How does a binder grip a helical surface where greasy side chains sit among charged ones? This site on a Bacteroidales hemerythrin mixes leucine, methionine and aromatic rings with glutamates and lysines. Covering nonpolar atoms is generally favorable, but stripping water from a charge costs energy unless a polar partner takes its place.

The target sequence: MTKTKYNTETTNWNDSYLLGIPMIDNQHKKFFVILDNLETLNQKQEKSEMHSLINELQNYVIYHFQTEEDLMVKSQSPNIDLHVMEHELFRKKVEEFHHSYYNNNEELLNEMISFMRKWLLIHISGTDAEYADSIKNTLGIE

The starting nanobody: QVQLVESGGGLVQAGGSLRLSCAASGSIADIFLMGWYRQAPGKQRELVAAIGIGDPTYYADSVKGRFTLSRDNAKNTVYLQMNSLKPEDTAVYYCNVRDEDEYWGQGTQVTVSS

Backbone model:
Amino acid sequence: MTKTKYNTETTNWNDSYLLGIPMIDNQHKKFFVILDNLETLNQKQEKSEMHSLINELQNYVIYHFQTEEDLMVKSQSPNIDLHVMEHELFRKKVEEFHHSYYNNNEELLNEMISFMRKWLLIHISGTDAEYADSIKNTLGIE
Amino acid sequence: QVQLVESGGGLVQAGGSLRLSCAASGSIADIFLMGWYRQAPGKQRELVAAIGIGDPTYYADSVKGRFTLSRDNAKNTVYLQMNSLKPEDTAVYYCNVRDEDEYWGQGTQVTVSS
Repeated sequence: MTKTKYNTETTNWNDSYLLGIPMIDNQHKKFFVILDNLETLNQKQEKSEMHSLINELQNYVIYHFQTEEDLMVKSQSPNIDLHVMEHELFRKKVEEFHHSYYNNNEELLNEMISFMRKWLLIHISGTDAEYADSIKNTLGIE
Repeated sequence: QVQLVESGGGLVQAGGSLRLSCAASGSIADIFLMGWYRQAPGKQRELVAAIGIGDPTYYADSVKGRFTLSRDNAKNTVYLQMNSLKPEDTAVYYCNVRDEDEYWGQGTQVTVSS
């Protein structure tokens, strides 16, 4: 029995972000969980745990985007090239963030977390929503 | 609501250069994604170049090294510098902004003669 719960008092996840594809929705929720943990660790100045969590974020980005791209190809979703381009731009920023961490710039770290929150909101609500019908039809979800 | 006005298109000989401009009616400093698409007759619209929030850039393979995208936040304008133009670059070029909503310009014609 554990009472450990990351702080979600702020509205970092909203049910309006749900696309109706459980695998994707759960992965999107995990993005916000990772960002909440990064913010908490930054406030505590826990450097060794920060490095591990930033590496986890980078790996998770690769994993999640591959999941989406594979499903978009399988479902012949519209605008795949645009979607892949948005993923590539985000990967570049996460890599930049990872490199900047070695400079221990606390203000830059907060800026990057805020950037990633805005990016996820717009990407989920706009770009990811474009594939929802195609993927649901392919997976047999209504 | 954002309005986009493209300019700078025209007729140019192969090997020449053009600079497209896209002026936005509002601030572009924090926009999620801005870019240029093009559509040749009988073909689907394709992404040419884009600049994301935080300034990472993307270029389609067919234009890498020849086209350069830039942004002037003071003028709320995005530019596409097109060098070493080829007849295959002939198309209508559209400015696109994607943020909470998506906006398109009316398009500007680029024609590259051989």

Every structure here is a model, and every verdict on binding comes from computation rather than experiment. Each design is built from, and compared with, the best so far, called the incumbent. Replacements are always in the binder, and numbering runs sequentially along each chain instead of following an antibody scheme.

## Design 1: positions 32 and 53

Phe32Ala in CDR1 and Ile53Arg in CDR2 are together predicted to impair binding severely. Phe32 originally rests against target Glu86, Trp119, Ile122 and His123, and Ile53 against target Phe115 and Lys118. The variant cannot be placed reliably. Losing the ring and bringing a positive charge near a lysine could both contribute.

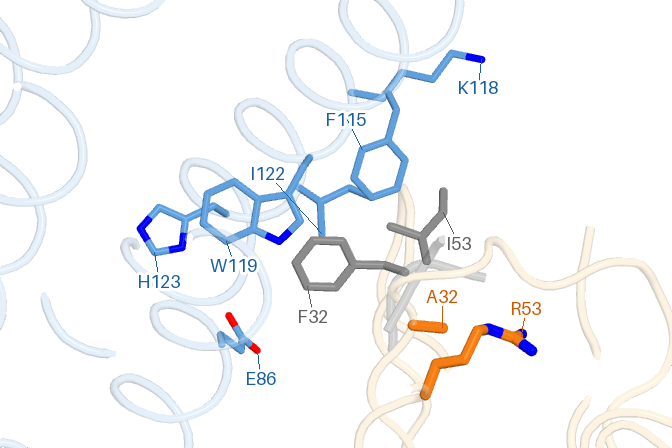
Phe32Ala and Ile53Arg, with old side chains gray, new ones orange, and target residues including Phe115, Lys118 and Trp119 blue. Here and below, any dashes link polar atoms that lie close in one sampled model; only those that persist from model to model count as bonds in the text.

## Design 2: positions 50 and 54

Ala50Val with Gly54Glu, both in CDR2, underperforms badly in silico. In the incumbent, Ala50 touches target Met85 and Gly54 grazes target Lys93. No dependable pose emerges for the variant, so crowding by the larger side chains is only a guess.

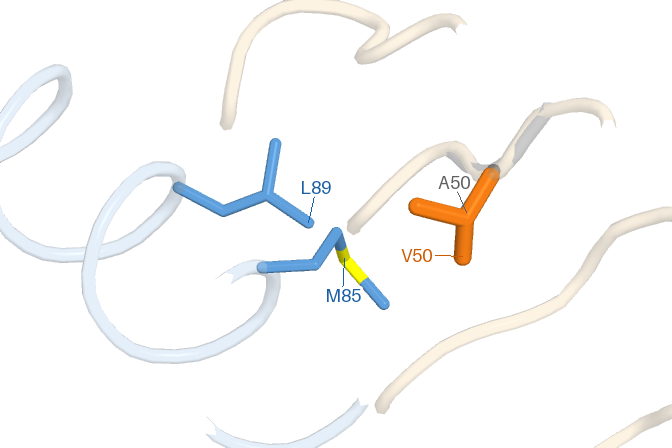
Ala50Val laid onto the earlier pose, beside target Met85 and Leu89.

## Design 3: positions 33, 53 and 57

Leu33Tyr, Ile53Trp and Thr57Ile leave predicted binding about level. In CDR1, Tyr33 adds contact with target Leu89 and a hydrogen bond to target Glu86. Trp53 keeps target Phe115, exchanging Lys118 for Lys93 and Met112, while Ile57 preserves a backbone hydrogen bond to target Lys92. Binder Phe32 shifts from target Glu86 and His123 toward Phe115 and Lys118. Gains and losses may cancel, and the starting design stays.

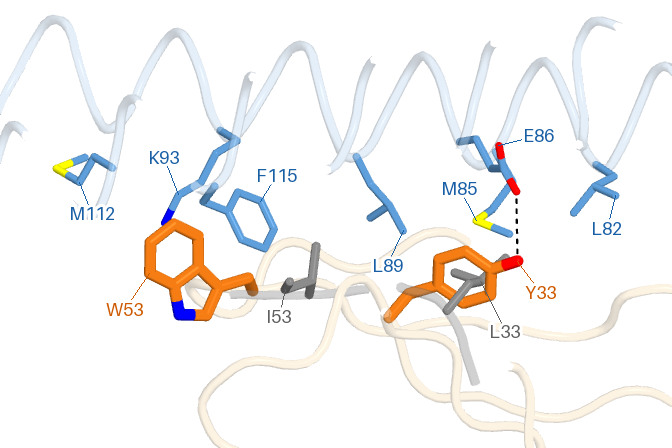
Leu33Tyr and Ile53Trp with target Glu86, Leu89, Met112 and Phe115.

## Design 4: position 102

Glu102Arg, in CDR3, outperforms the incumbent in silico. The glutamate has no steady partner, whereas arginine lies against target Leu82 and forms salt bridges with target Glu86 and Glu130. Reversing the charge plausibly suits this acidic patch, even though binder Asp30 loses its backbone hydrogen bond to target Lys118. Arg102 is carried forward.

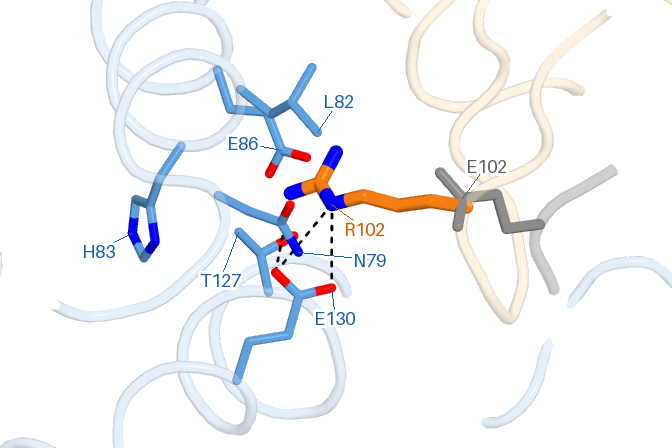
Glu102Arg with target Leu82, Glu86 and Glu130.

## Design 5: positions 98 and 102

Arg98Thr and Arg102Gln are expected to hurt greatly. In the incumbent's CDR3, Arg98 touches target Gly126 and hydrogen-bonds to target Thr127 and the Ile122 backbone, while Arg102 pairs with the two target glutamates. The variant has no trustworthy pose, perhaps because both positive charges facing the acidic patch are gone.

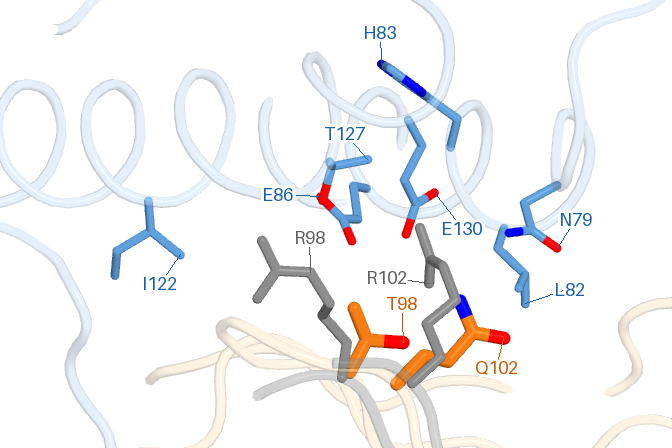
Arg98Thr and Arg102Gln laid onto the earlier pose, with target Glu86, Thr127 and Glu130.

## Design 6: positions 33 and 58

Leu33Ile plus Tyr58Leu is predicted to improve binding. Ile33 retains contact with target Met85 and Leu89 and adds Glu86. In CDR2, position 58 moves from target Met85 to Glu88. These aliphatic shapes may fit the helix better, though neither can be credited alone. Both join the incumbent.

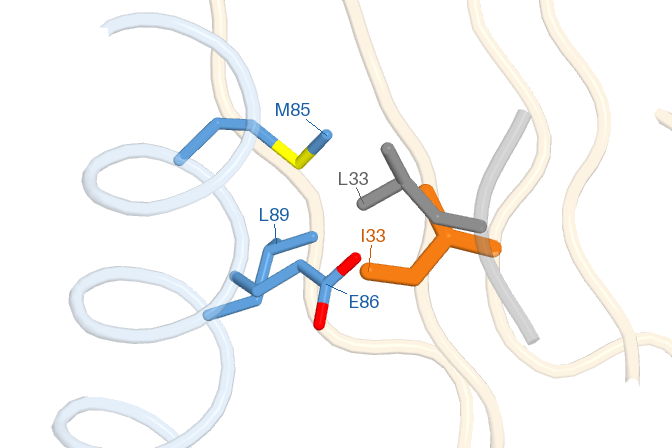
Leu33Ile with target Met85, Glu86 and Leu89.

## Design 7: positions 30, 58 and 98

Combining Asp30Ser, Leu58Tyr and Arg98His underperforms by a wide margin in silico. Position 30 in CDR1 only brushes target Lys118 either way, and Tyr58 trades packing against target Glu88 for glancing contacts. His98 offers a hydrogen bond to target Glu86, where arginine makes a salt bridge and also reaches target Ile122, Gly126 and Thr127. The shorter, mostly neutral histidine is a likely contributor.

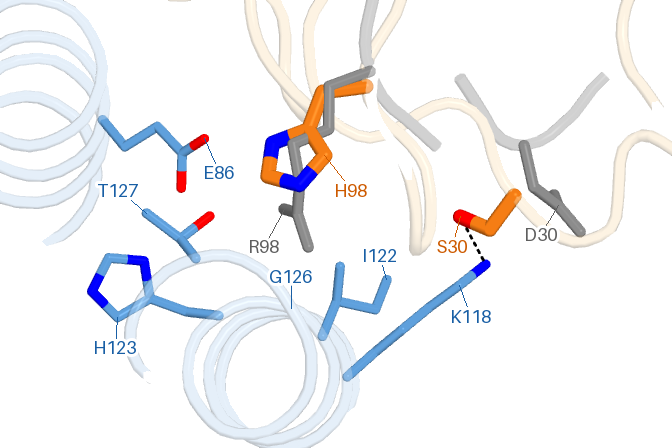
Arg98His and Asp30Ser with target Glu86, Lys118 and Thr127.

## Design 8: positions 53 and 54

Ile53Tyr and Gly54Asp are expected to hurt. Tyrosine meets target Phe115 just as isoleucine does, and Asp54 swaps a backbone hydrogen bond with target Lys93 for a salt bridge. Binder Phe32 also loses touch with target Glu86. The new charge pair may not repay those losses.

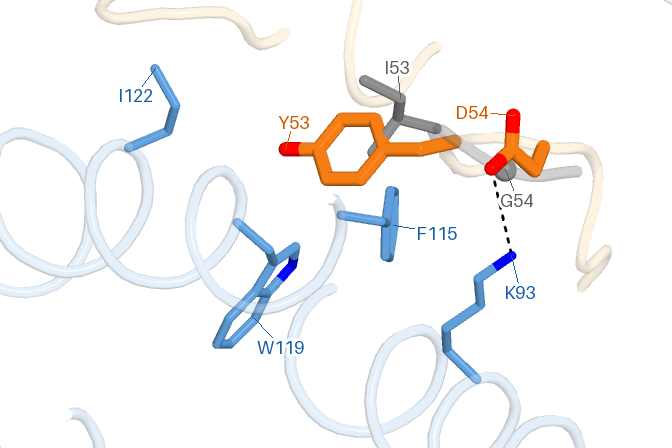
Ile53Tyr and Gly54Asp with target Lys93 and Phe115.

## Design 9: position 52

Gly52Leu, in CDR2, is predicted to impair binding. Glycine hardly reaches target Leu89, while leucine presses against both it and target Phe115. Although other contacts appear too, binder Phe32 loses target Glu86, Trp119 and Ile122. The added bulk seems to dislodge a more valuable neighbor.

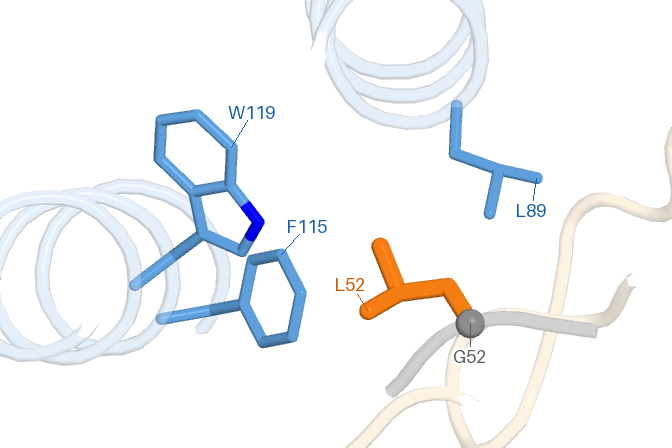
Gly52Leu with target Leu89, Phe115 and Trp119.

## Design 10: positions 30, 100 and 102

With Asp30Glu, Glu100His and Arg102Ala, the design outperforms the incumbent in silico. The longer Glu30 turns a faint contact with target Lys118 into a salt bridge. In CDR3, Glu100 merely skims target Gly126, but His100 nestles against it and Ser125, hydrogen-bonding to that serine's side chain and backbone.

Ala102 gives up the arginine's packing and salt bridges. However, binder Arg98 now pairs with target Glu130 as well as Glu86, which may make a second arginine dispensable. All three replacements are kept, their separate effects unknown.

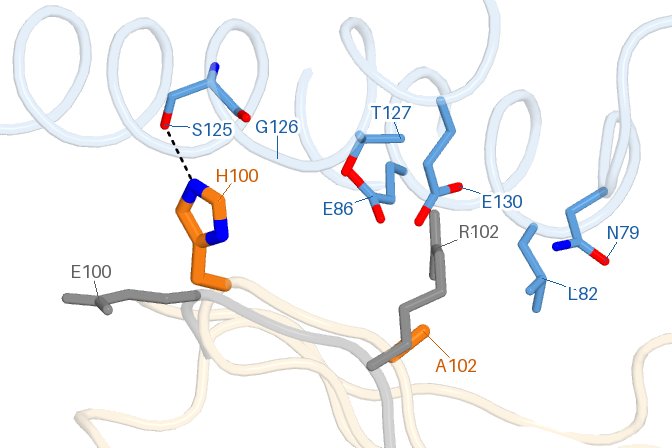
Arg102Ala and Glu100His with target Glu86, Ser125, Gly126 and Glu130.

## Design 11: position 32

Phe32Trp is expected to hurt substantially. Tryptophan keeps contact with target Trp119 and Ile122 but loses Glu86 and His123. As the only replacement, it suggests that this spot depends on phenylalanine's size and shape, and that being aromatic is not enough.

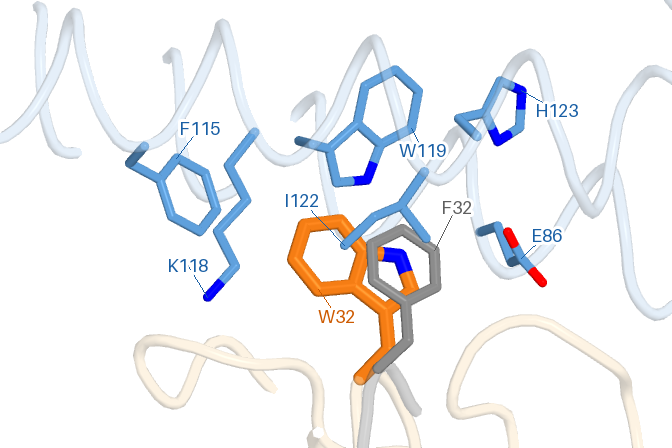
Phe32Trp with target Glu86, Trp119, Ile122 and His123.

## Design 12: positions 50 and 98

Ala50Val and Arg98Leu are predicted to impair binding sharply. Ala50 sits against target Met85, while Arg98 engages target Glu86, Thr127 and Glu130. Leucine cannot supply salt bridges or side-chain hydrogen bonds, and valine may be too bulky, but without a reliable pose both explanations remain tentative.

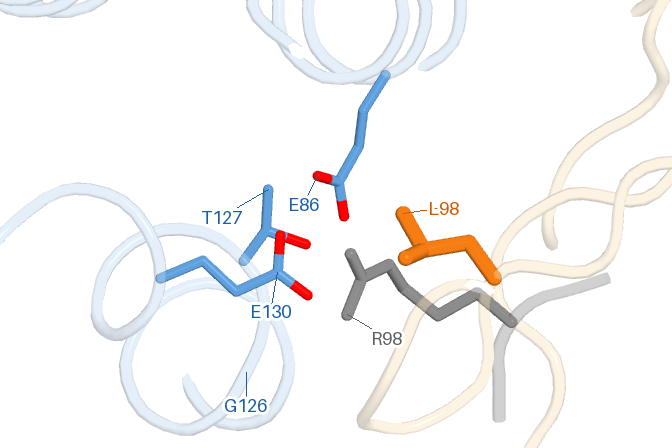
Arg98Leu with target Glu86, Thr127 and Glu130.

## Design 13: positions 58 and 100

Pairing Leu58Tyr with His100Ser underperforms heavily in silico. Leu58 now lies against target Met85 and Leu89, whereas tyrosine only skirts that helix. Ser100 loses histidine's hydrogen bonds to target Ser125. The binder's framework also lets go, Arg45 of target Asp81 and Trp104 of target Leu82, suggesting a broader loosening.

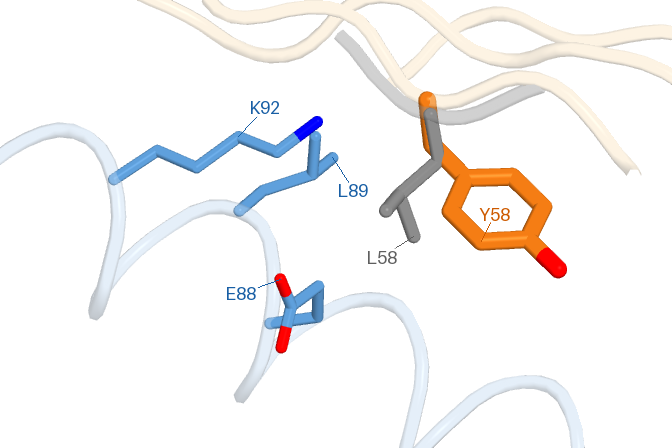
Leu58Tyr, with the old binder laid onto the new pose, beside target Glu88, Leu89 and Lys92.

## Design 14: positions 33, 56 and 96

Ile33Leu, Pro56Ile and Asn96Pro are together expected to hurt. Leu33 adds target Leu82, Ile56 in CDR2 adds target Lys92 and Glu96, and binder Pro96 in CDR3 firms up a marginal contact with target Leu82. These gains do not explain the result. Removing one proline and introducing another might disturb the backbone.

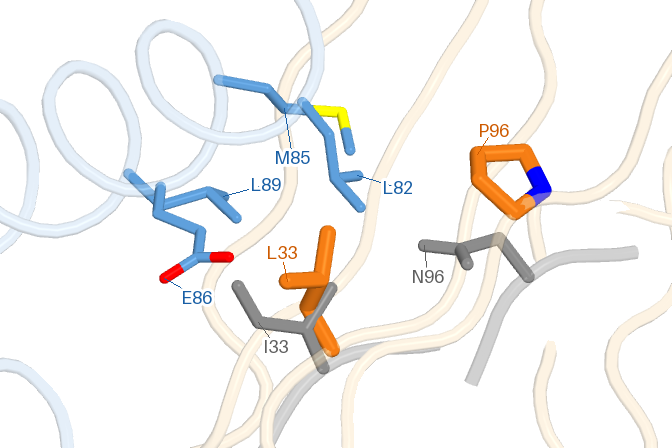
Ile33Leu and Asn96Pro with target Leu82, Met85, Glu86 and Leu89.

## Design 15: positions 32, 52 and 56

Phe32Met, Gly52Ile and Pro56Ile are predicted to impair binding greatly. Met32 gains target Lys118 but loses Glu86 and His123. Ile52 reaches target Leu89 and Phe115, Ile56 trades target Leu89 for Lys92, and binder Gly54 loses its backbone hydrogen bond to target Lys93. The result fits the earlier signs that position 32 prefers phenylalanine and position 52 has little room.

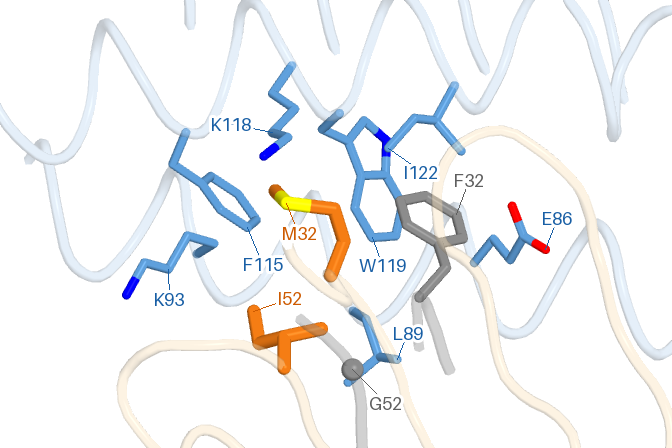
Phe32Met and Gly52Ile with target Glu86, Leu89, Phe115 and Trp119.

## What this target wants

Design 10 is the overall best, carrying Asp30Glu, Leu33Ile, Tyr58Leu, Glu100His and Glu102Ala relative to the start. It far outperforms the starting nanobody in silico, with moderate confidence in its modelled interface.

Its sequence: QVQLVESGGGLVQAGGSLRLSCAASGSIAEIFIMGWYRQAPGKQRELVAAIGIGDPTLYADSVKGRFTLSRDNAKNTVYLQMNSLKPEDTAVYYCNVRDHDAYWGQGTQVTVSS

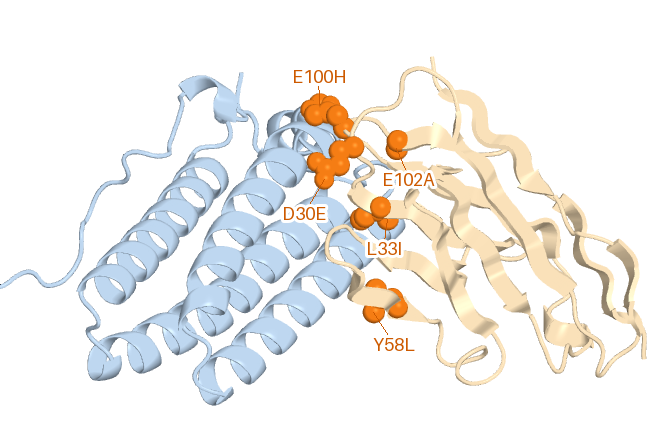
The final complex, with the target pale blue, the binder pale orange, and side chains that differ from the start as orange spheres.

The predictions favor two anchors: phenylalanine at binder position 32, against target Trp119, Ile122 and His123, and arginine at 98, facing target Glu86 and Glu130. Along target Met85 and Leu89, they favor the aliphatic pair Ile33 and Leu58. Polar partners complete the interface, with Glu30 for target Lys118 and His100 for target Ser125, although each of these pairs is supported only in combination.

The predictions disfavor resizing Phe32, adding bulk at Gly52, and every combination that removes Arg98 or enlarges Ala50 or Gly54. On this surface, extra contacts are not expected to pay when they displace an anchor.